The target was cyclic pyranopterin monophosphate synthase from Cupriavidus pinatubonensis.

Target sequence: MTQLTHFDTAGQAHMVDVGDKASTHRVAVATGTITMLPDTFALVRDGNAKKGDVLGIARVAAIMATKRTADLIPLCHPIGLTKVAVDFALDEAGSSITCTVRTETRGQTGVEMEALTGVQVALLTIYDMCKAVDRGMVMGNVKLLEKHGGKSGDWVSTPAG

Starting nanobody: EVQLVESGGGLVQPGGSLRLSCAASGFSFKYYKMSWVRQAPGKGLEWVATINVAGFLEYYVDSVKGRFTISRDNAKKSLYLQMNSLRAEDTAVYYCARMRDPPHPRPSVEEVDHRGQGTLVTVSS

Structure prediction before any mutation:
Amino acid sequence: MTQLTHFDTAGQAHMVDVGDKASTHRVAVATGTITMLPDTFALVRDGNAKKGDVLGIARVAAIMATKRTADLIPLCHPIGLTKVAVDFALDEAGSSITCTVRTETRGQTGVEMEALTGVQVALLTIYDMCKAVDRGMVMGNVKLLEKHGGKSGDWVSTPAG
Amino acid sequence: EVQLVESGGGLVQPGGSLRLSCAASGFSFKYYKMSWVRQAPGKGLEWVATINVAGFLEYYVDSVKGRFTISRDNAKKSLYLQMNSLRAEDTAVYYCARMRDPPHPRPSVEEVDHRGQGTLVTVSS
């Protein structure tokens, strides 16, 4: 069935009922990129050796954001996450930083939105901390890479064909 | 100034094991996605495995899944490939590669930013 699930038969928004779904191990991985000027990139790269650096703050923000997803995305179920992992990778040639978030739970619904929210807030936090020197930073390419578990099974992103 | 130096290659019988190492210098290794790529005799470059910066995501070409394990030690600026159950088709020069960071789990060899000179692995009776 290829229909939207967040509307009832009267066309009103509703949370999907998951009460009859099995509690299973569920994983999601999401990613997103912030692109900046080379000088801004160098500040972030070179400052990460110090306590309280930009990427360290963004990591904490991402982790906190995954836990707050139902507060921000109205029709998402509150979820007890069992694991959150956050990664930042540098691309010097592109002057960009890519955040990757993996979320895990044992529960009745997937954790894709939590991973995506963590990524978005990580990128926002990098932007906020660097905006005094670079207002032109671009946050983009935010997407799901993988999801595992649940009735719909596994999904892994492929390059566009 | 970016340098990647592979080691650990050699001649091994089918079914055998080898562990490849890569020593990185000239860049902040702990912030870059890394891969192994290989080139079999008379063939083009093939992506083998990728590991993210923090080491919690590992991706493998289908032909090596379950047999090869990529790992990294950011403190030692080192990348590794444990190769088990080697087959004749694994014969190749293996390269340690620093990757541009495209956000998908099946990178291509066009995403290689820098690679070393390689180490030869020969699987033969």
């Amino acid at each position: 069935m290829t229909q939207l699930t967040h509307f009832d038969t009267a066309g009103q928004a509703h949370m999907v009922d998951v009460g009859d779904k099995a509690s299973t191990h569920r994983v999601a991985v999401a990613t997103g990129t912030i692109t900046m000027l080379p000088d801004t990139f160098a500040l972030v790269r070179d400052g990460n050796a110090k306590k309280g650096d930009v990427l360290g703050i963004a990591r904490v923000a991402a982790i906190m954001a995954t836990k707050r997803t139902a507060d921000l995305i109205p029709l998402c179920h509150p979820i007890g996450l069992t694991k959150v992992a956050v990664d930042f990778a540098l691309d010097e040639a592109g002057s960009s930083i890519t955040c990757t978030v993996r979320t895990e739970t044992r529960g009745q619904t997937g954790v894709e939105m939590e991973a995506l929210t963590g990524v978005q807030v990580a990128l926002l936090t990098i932007y906020d901390m660097c905006k005094a020197v670079d207002r032109g930073m671009v946050m983009g390419n935010v997407k799901l890479l993988e999801k595992h578990g649940g009735k719909s099974g596994d999904w892994v992103s492929t390059p566009a064909g | 100034e970016v340098q990647l130096v592979e080691s650990g290659g050699g001649l091994v019988q089918p079914g055998g094991s080898l562990r490849l190492s890569c020593a990185a210098s000239g860049f902040s290794f702990k912030y870059y996605k890394m891969s192994w790529v290989r080139q079999a005799p008379g063939k083009g470059l093939e992506w083998v495995a990728t590991i993210n910066v923090a080491g919690f995501l590992e991706y493998y070409v289908d032909s090596v899944k379950g047999r090869f394990t990529i790992s990294r030690d950011n403190a030692k600026k080192s990348l590794y490939l444990q190769m088990n159950s080697l087959r004749a088709e694994d014969t190749a020069v293996y390269y340690c590669a620093r990757m541009r960071d495209p956000p998908h789990p099946r990178p291509s060899v066009e995403e290689v930013d820098h690679r070393g000179q390689g180490t030869l692995v020969t699987v033969s009776s």

All structures and changes in binding described here were computed, not measured.

## Trial 1: F56W+Y59D+H104F

Predicted affinity decreased with F56W+Y59D+H104F, so the starting nanobody remained the template, the design to beat. Trp56 lost the backbone hydrogen bond that Phe56 had made to target Arg102. Binder Tyr59 had hydrogen-bonded to target Glu146, whereas the shorter, like-charged Asp59 found no lasting partner. Position 104 stayed marginal, and either loss could have been responsible.

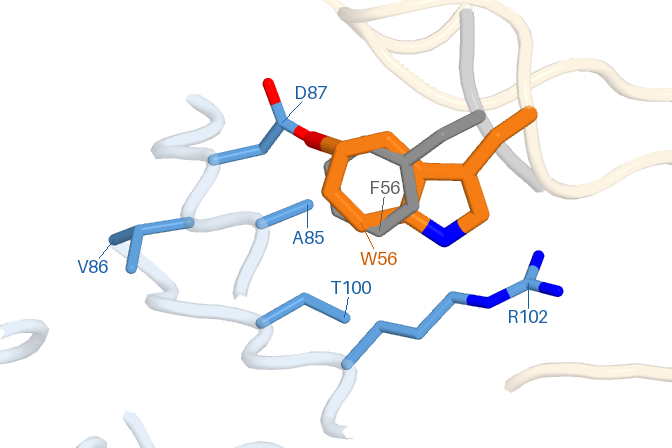
F56W near target Ala85, Asp87 and Arg102, with the old side chain gray, the new one orange and target residues blue. Throughout, dashed lines are the polar contacts of just the one model drawn; some don't hold up in repeat predictions, and the text doesn't count them.

## Trial 2: A54E+D101P

A54E+D101P was predicted to be beneficial and became the template. Glu54 traded alanine's backbone hydrogen bond to target Asp87 for a salt bridge with target Arg59. Pro101 gave up a hydrogen bond to target Thr98 but extended its packing to Leu90 and Asp91. Pairing with the arginine and removing an acid near Asp91 may both have helped.

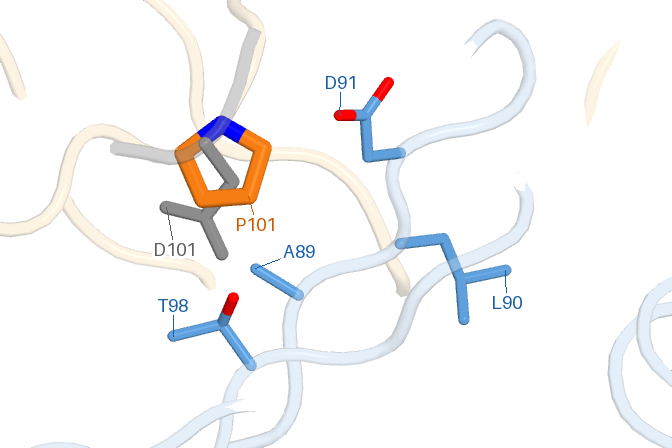
D101P beside target Ala89, Leu90, Asp91 and Thr98.

## Trial 3: F56E+R98H

Computed binding went down sharply with F56E+R98H. Phe56 had covered target Ala85, Val86, Asp87 and Arg102, while binder Arg98 had paired with target Glu92. The variant could not be placed reliably, so blaming lost aromatic packing or a lost salt bridge is only an inference.

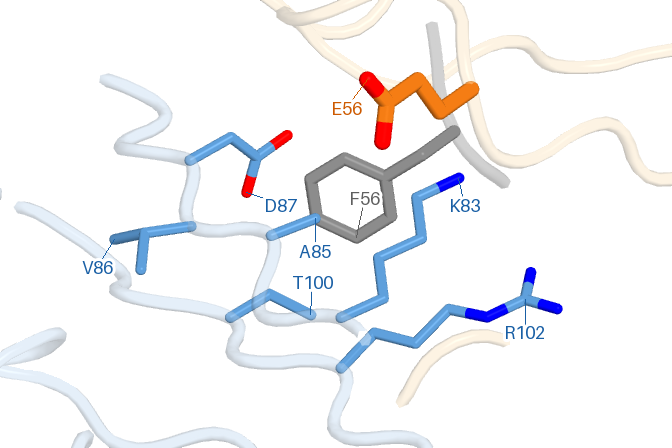
F56E laid onto the template's pose, near target Ala85, Asp87 and Arg102.

## Trial 4: R100V

R100V was predicted to be neutral and was not kept. Arg100 had formed a salt bridge with target Asp91, which valine only grazed. That ion pair apparently added little, as is common where water competes for the charges.

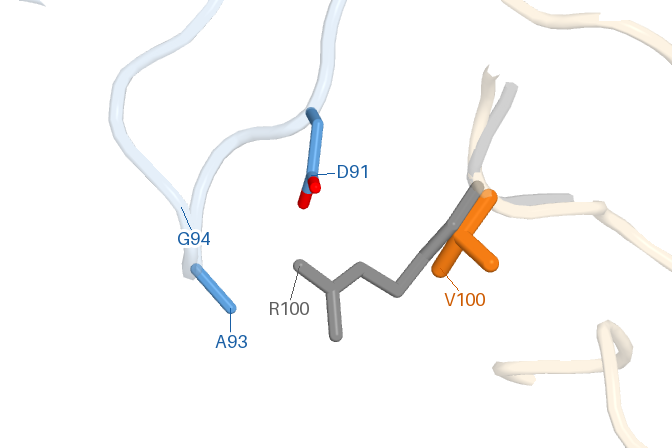
R100V near target Asp91, Ala93 and Gly94.

## Trial 5: F56I+R98V

With F56I+R98V, the modelled interface deteriorated severely. The substitutions removed the ring lying on target Ala85 to Asp87 and the charge facing target Glu92, and no dependable pose emerged. Hydrophobicity alone may not replace a flat ring, although binder Arg98 had again changed alongside it.

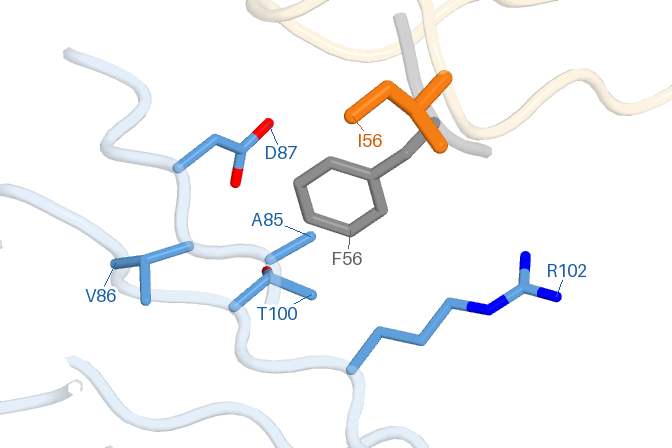
F56I superimposed on the template's pose, near target Ala85, Asp87 and Arg102.

## Trial 6: Y31L+N52R+M99I

Y31L+N52R+M99I caused a large decrease in predicted affinity. Tyr31 had rested against target Leu55 and Leu90, binder Asn52 had hydrogen-bonded to target Asp87, and binder Met99 had made little contact. That made the first two substitutions the likelier causes, but the variant's binding mode was too uncertain to tell.

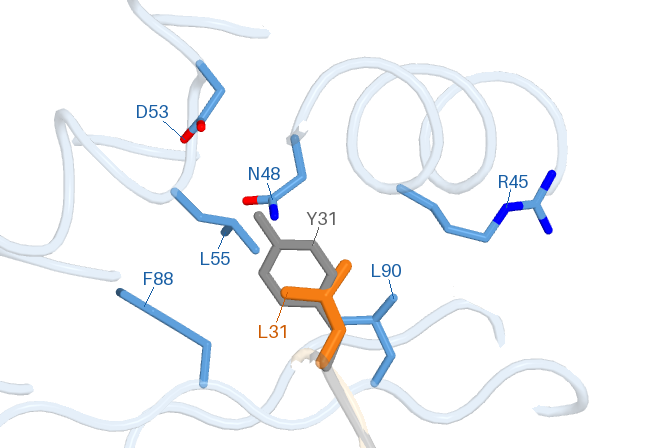
Y31L near target Leu55, Phe88 and Leu90.

## Trial 7: K33W

The modelled interface improved with K33W, which was carried forward. Lys33 had no steady partner, and tryptophan only brushed target Asp87, Ala89 and Thr100. Meanwhile, binder His104 gained a hydrogen bond to target Ser157, and binder Pro105 reached target Leu145. The benefit may therefore have been partly indirect, through the positioning of CDR3.

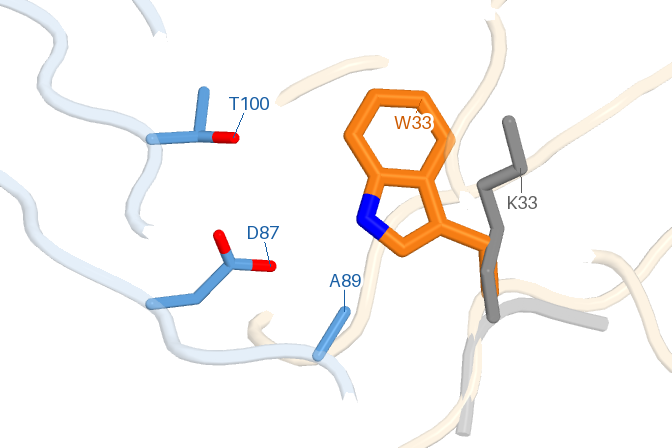
K33W beside target Asp87, Ala89 and Thr100.

## Trial 8: Y31W+F56K+P103D

Y31W+F56K+P103D was predicted to be strongly deleterious. Tyr31 and Phe56 had supplied broad aromatic packing, and Pro103 a backbone hydrogen bond to target Lys143. Without a trustworthy pose the cause stayed open, though replacing binder Phe56 had once more accompanied a decline.

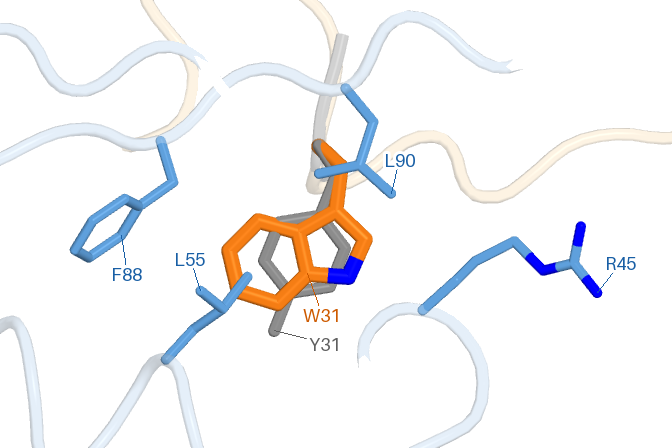
Y31W near target Arg45, Leu55, Phe88 and Leu90.

## Trial 9: V53S+P103T+H104P

Computed binding went up with V53S+P103T+H104P, giving a new template. Ser53 kept valine's backbone hydrogen bond to target Asp87 and added bonds to that residue and the backbone of target Phe88. A small hydroxyl plausibly suited this polar spot.

In CDR3, Thr103 and Pro104 settled against target Pro159 and Leu145 respectively, while hydrogen bonds to target Lys143, Ser157 and Thr158 disappeared. The gain could not be assigned to any one substitution.

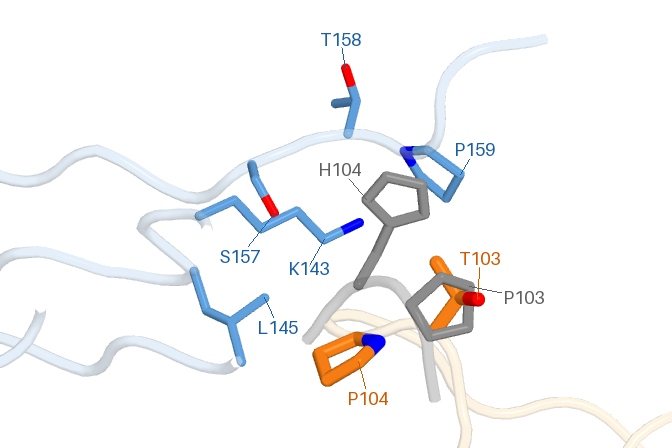
P103T+H104P near target Lys143, Leu145, Ser157 and Pro159.

## Trial 10: E58T+P104H

Predicted affinity held about level with E58T+P104H, and the template stayed. Neither residue at binder position 58 engaged the target steadily. His104 lay against target Pro159 instead of Leu145, suggesting that proline was not essential there.

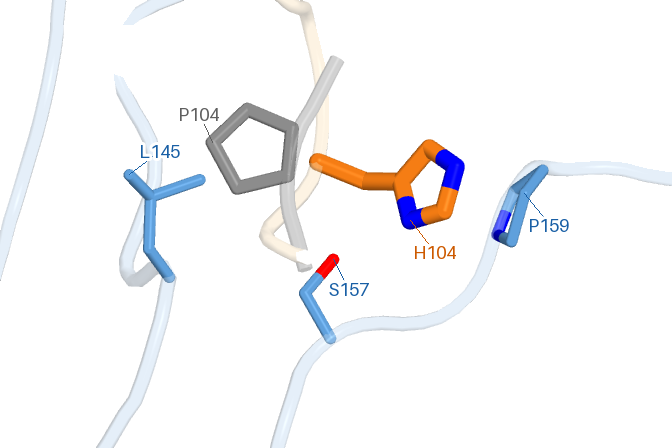
P104H near target Leu145, Ser157 and Pro159.

## Trial 11: W33K+P101L+P104T

W33K+P101L+P104T sent computed binding far down. Lys33 lacked the hydrogen bond that Trp33 by now made to target Asp87. Leu101 lost nearly all of proline's packing, and Thr104 shifted to target Pro159. Given trial 7, removing the tryptophan probably contributed.

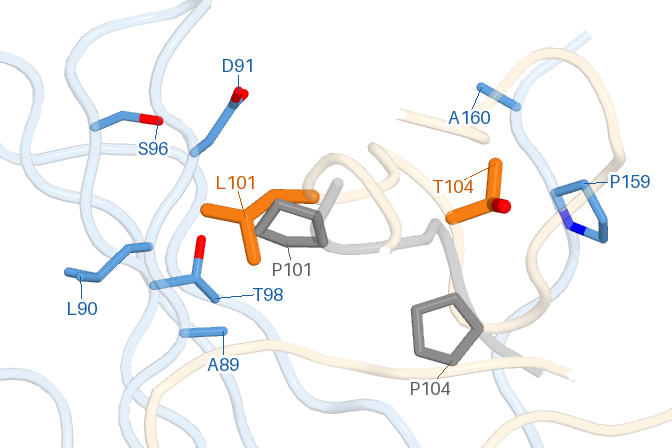
P101L+P104T near target Ala89, Asp91, Thr98 and Pro159.

## Trial 12: S53N

On its own, S53N was predicted to be deleterious. Asparagine still hydrogen-bonded to target Asp87 and Phe88, but the backbone bonds from binder positions 53 and 54 to Asp87 were gone. The larger side chain may have nudged the loop away.

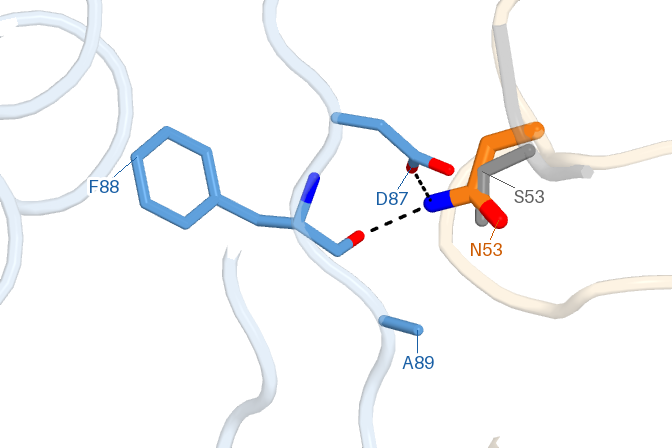
S53N beside target Asp87, Phe88 and Ala89.

## Trial 13: Y31D+N52Y+P105G

The modelled interface deteriorated with Y31D+N52Y+P105G. Asp31 preserved the backbone pairing with target Leu90 but lost Leu55 and Phe88, nonpolar neighbours likely better suited to a ring. Binder Tyr52 lacked asparagine's hydrogen bond to target Asp87, and binder Gly105 let go of target Val156 and Ser157. Any of these losses could have mattered.

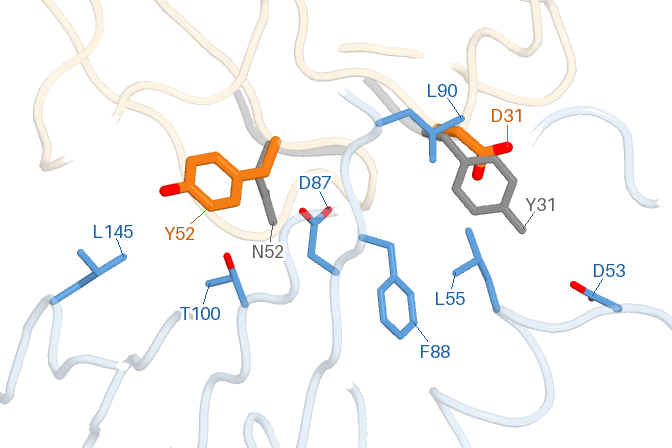
Y31D+N52Y near target Leu55, Asp87, Phe88 and Leu90.

## Trial 14: S53G+L57W

S53G+L57W decreased predicted affinity. Gly53 retained only the backbone bond to target Asp87, and Trp57 lay on target Leu145 rather than Val29. Binder Asn52 and Tyr59 also lost their hydrogen bonds, so the missing hydroxyl or the added bulk may have unsettled CDR2.

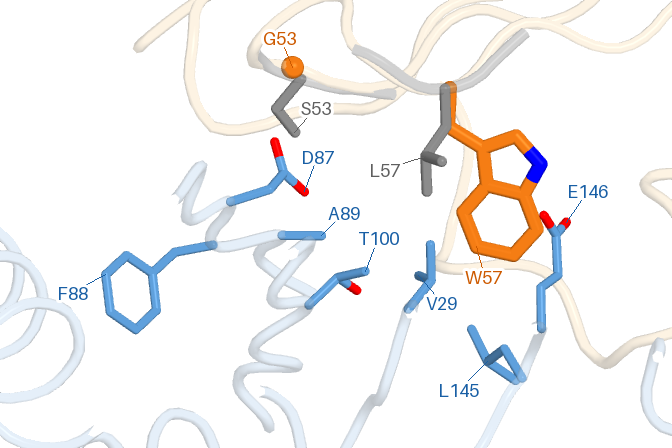
S53G+L57W near target Val29, Asp87, Phe88 and Leu145.

## Trial 15: P101K

Computed binding was essentially unchanged by P101K, which was not adopted. Lys101 kept only the contact with target Asp91, but binder Pro102 took over target Ala89 and Thr98, probably compensating.

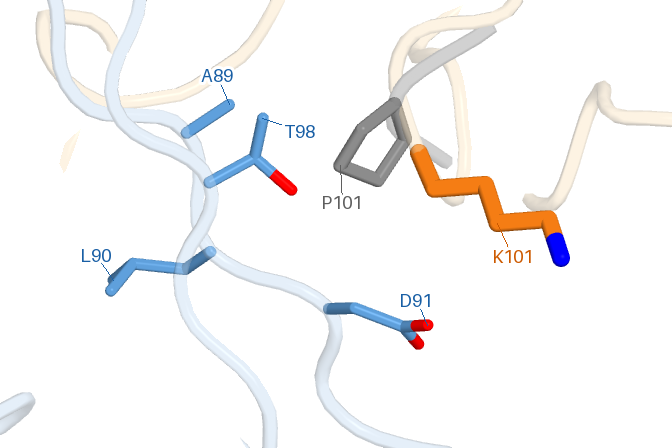
P101K beside target Ala89, Leu90, Asp91 and Thr98.

## Trial 16: S53R

Predicted affinity decreased steeply with S53R. Arginine kept the backbone bond to target Asp87 but formed no salt bridge with it, and serine's other hydrogen bonds vanished. Binder Tyr31 also lost touch with target Phe88. Fit seemed to matter more here than complementary charge.

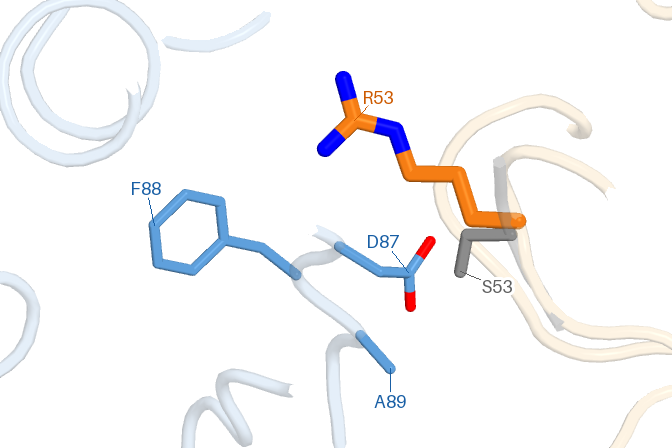
S53R beside target Asp87, Phe88 and Ala89.

## What the target wants from a binder

The best design was the template from trial 9, carrying K33W+V53S+A54E+D101P+P103T+H104P. Its interface was confidently modelled, and its predicted binding was far better than that of the start.

Final sequence: EVQLVESGGGLVQPGGSLRLSCAASGFSFKYYWMSWVRQAPGKGLEWVATINSEGFLEYYVDSVKGRFTISRDNAKKSLYLQMNSLRAEDTAVYYCARMRPPTPPRPSVEEVDHRGQGTLVTVSS

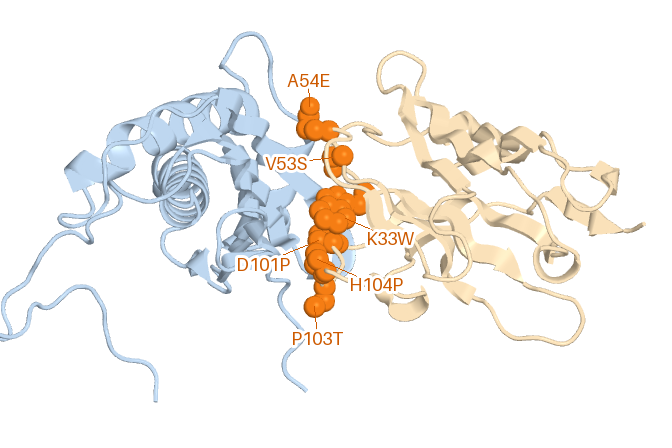
The final complex, with the target pale blue, the binder pale orange and side chains that differ from the start as orange spheres.

The predictions favored a binder that followed the target strand from Ala85 to Asp91 and surrounded Asp87 with hydrogen bonds, supplied by binder Trp33, Asn52, Ser53 and the Glu54 backbone. Single substitutions supported tryptophan at 33 and a small, polar serine at 53. Combined substitutions suggested, less firmly, keeping the binder's aromatic Tyr31 and Phe56 on either side, an acid at 54 facing target Arg59, and a CDR3 proline over target Ala89 and Thr98.

Binder positions 58, 100, 101 and 104 tolerated some change. The predictions argued against larger side chains at 53, even a positive one, and every variant that replaced Tyr31, Asn52, Phe56 or Arg98 fared worse, though none of those four was changed alone.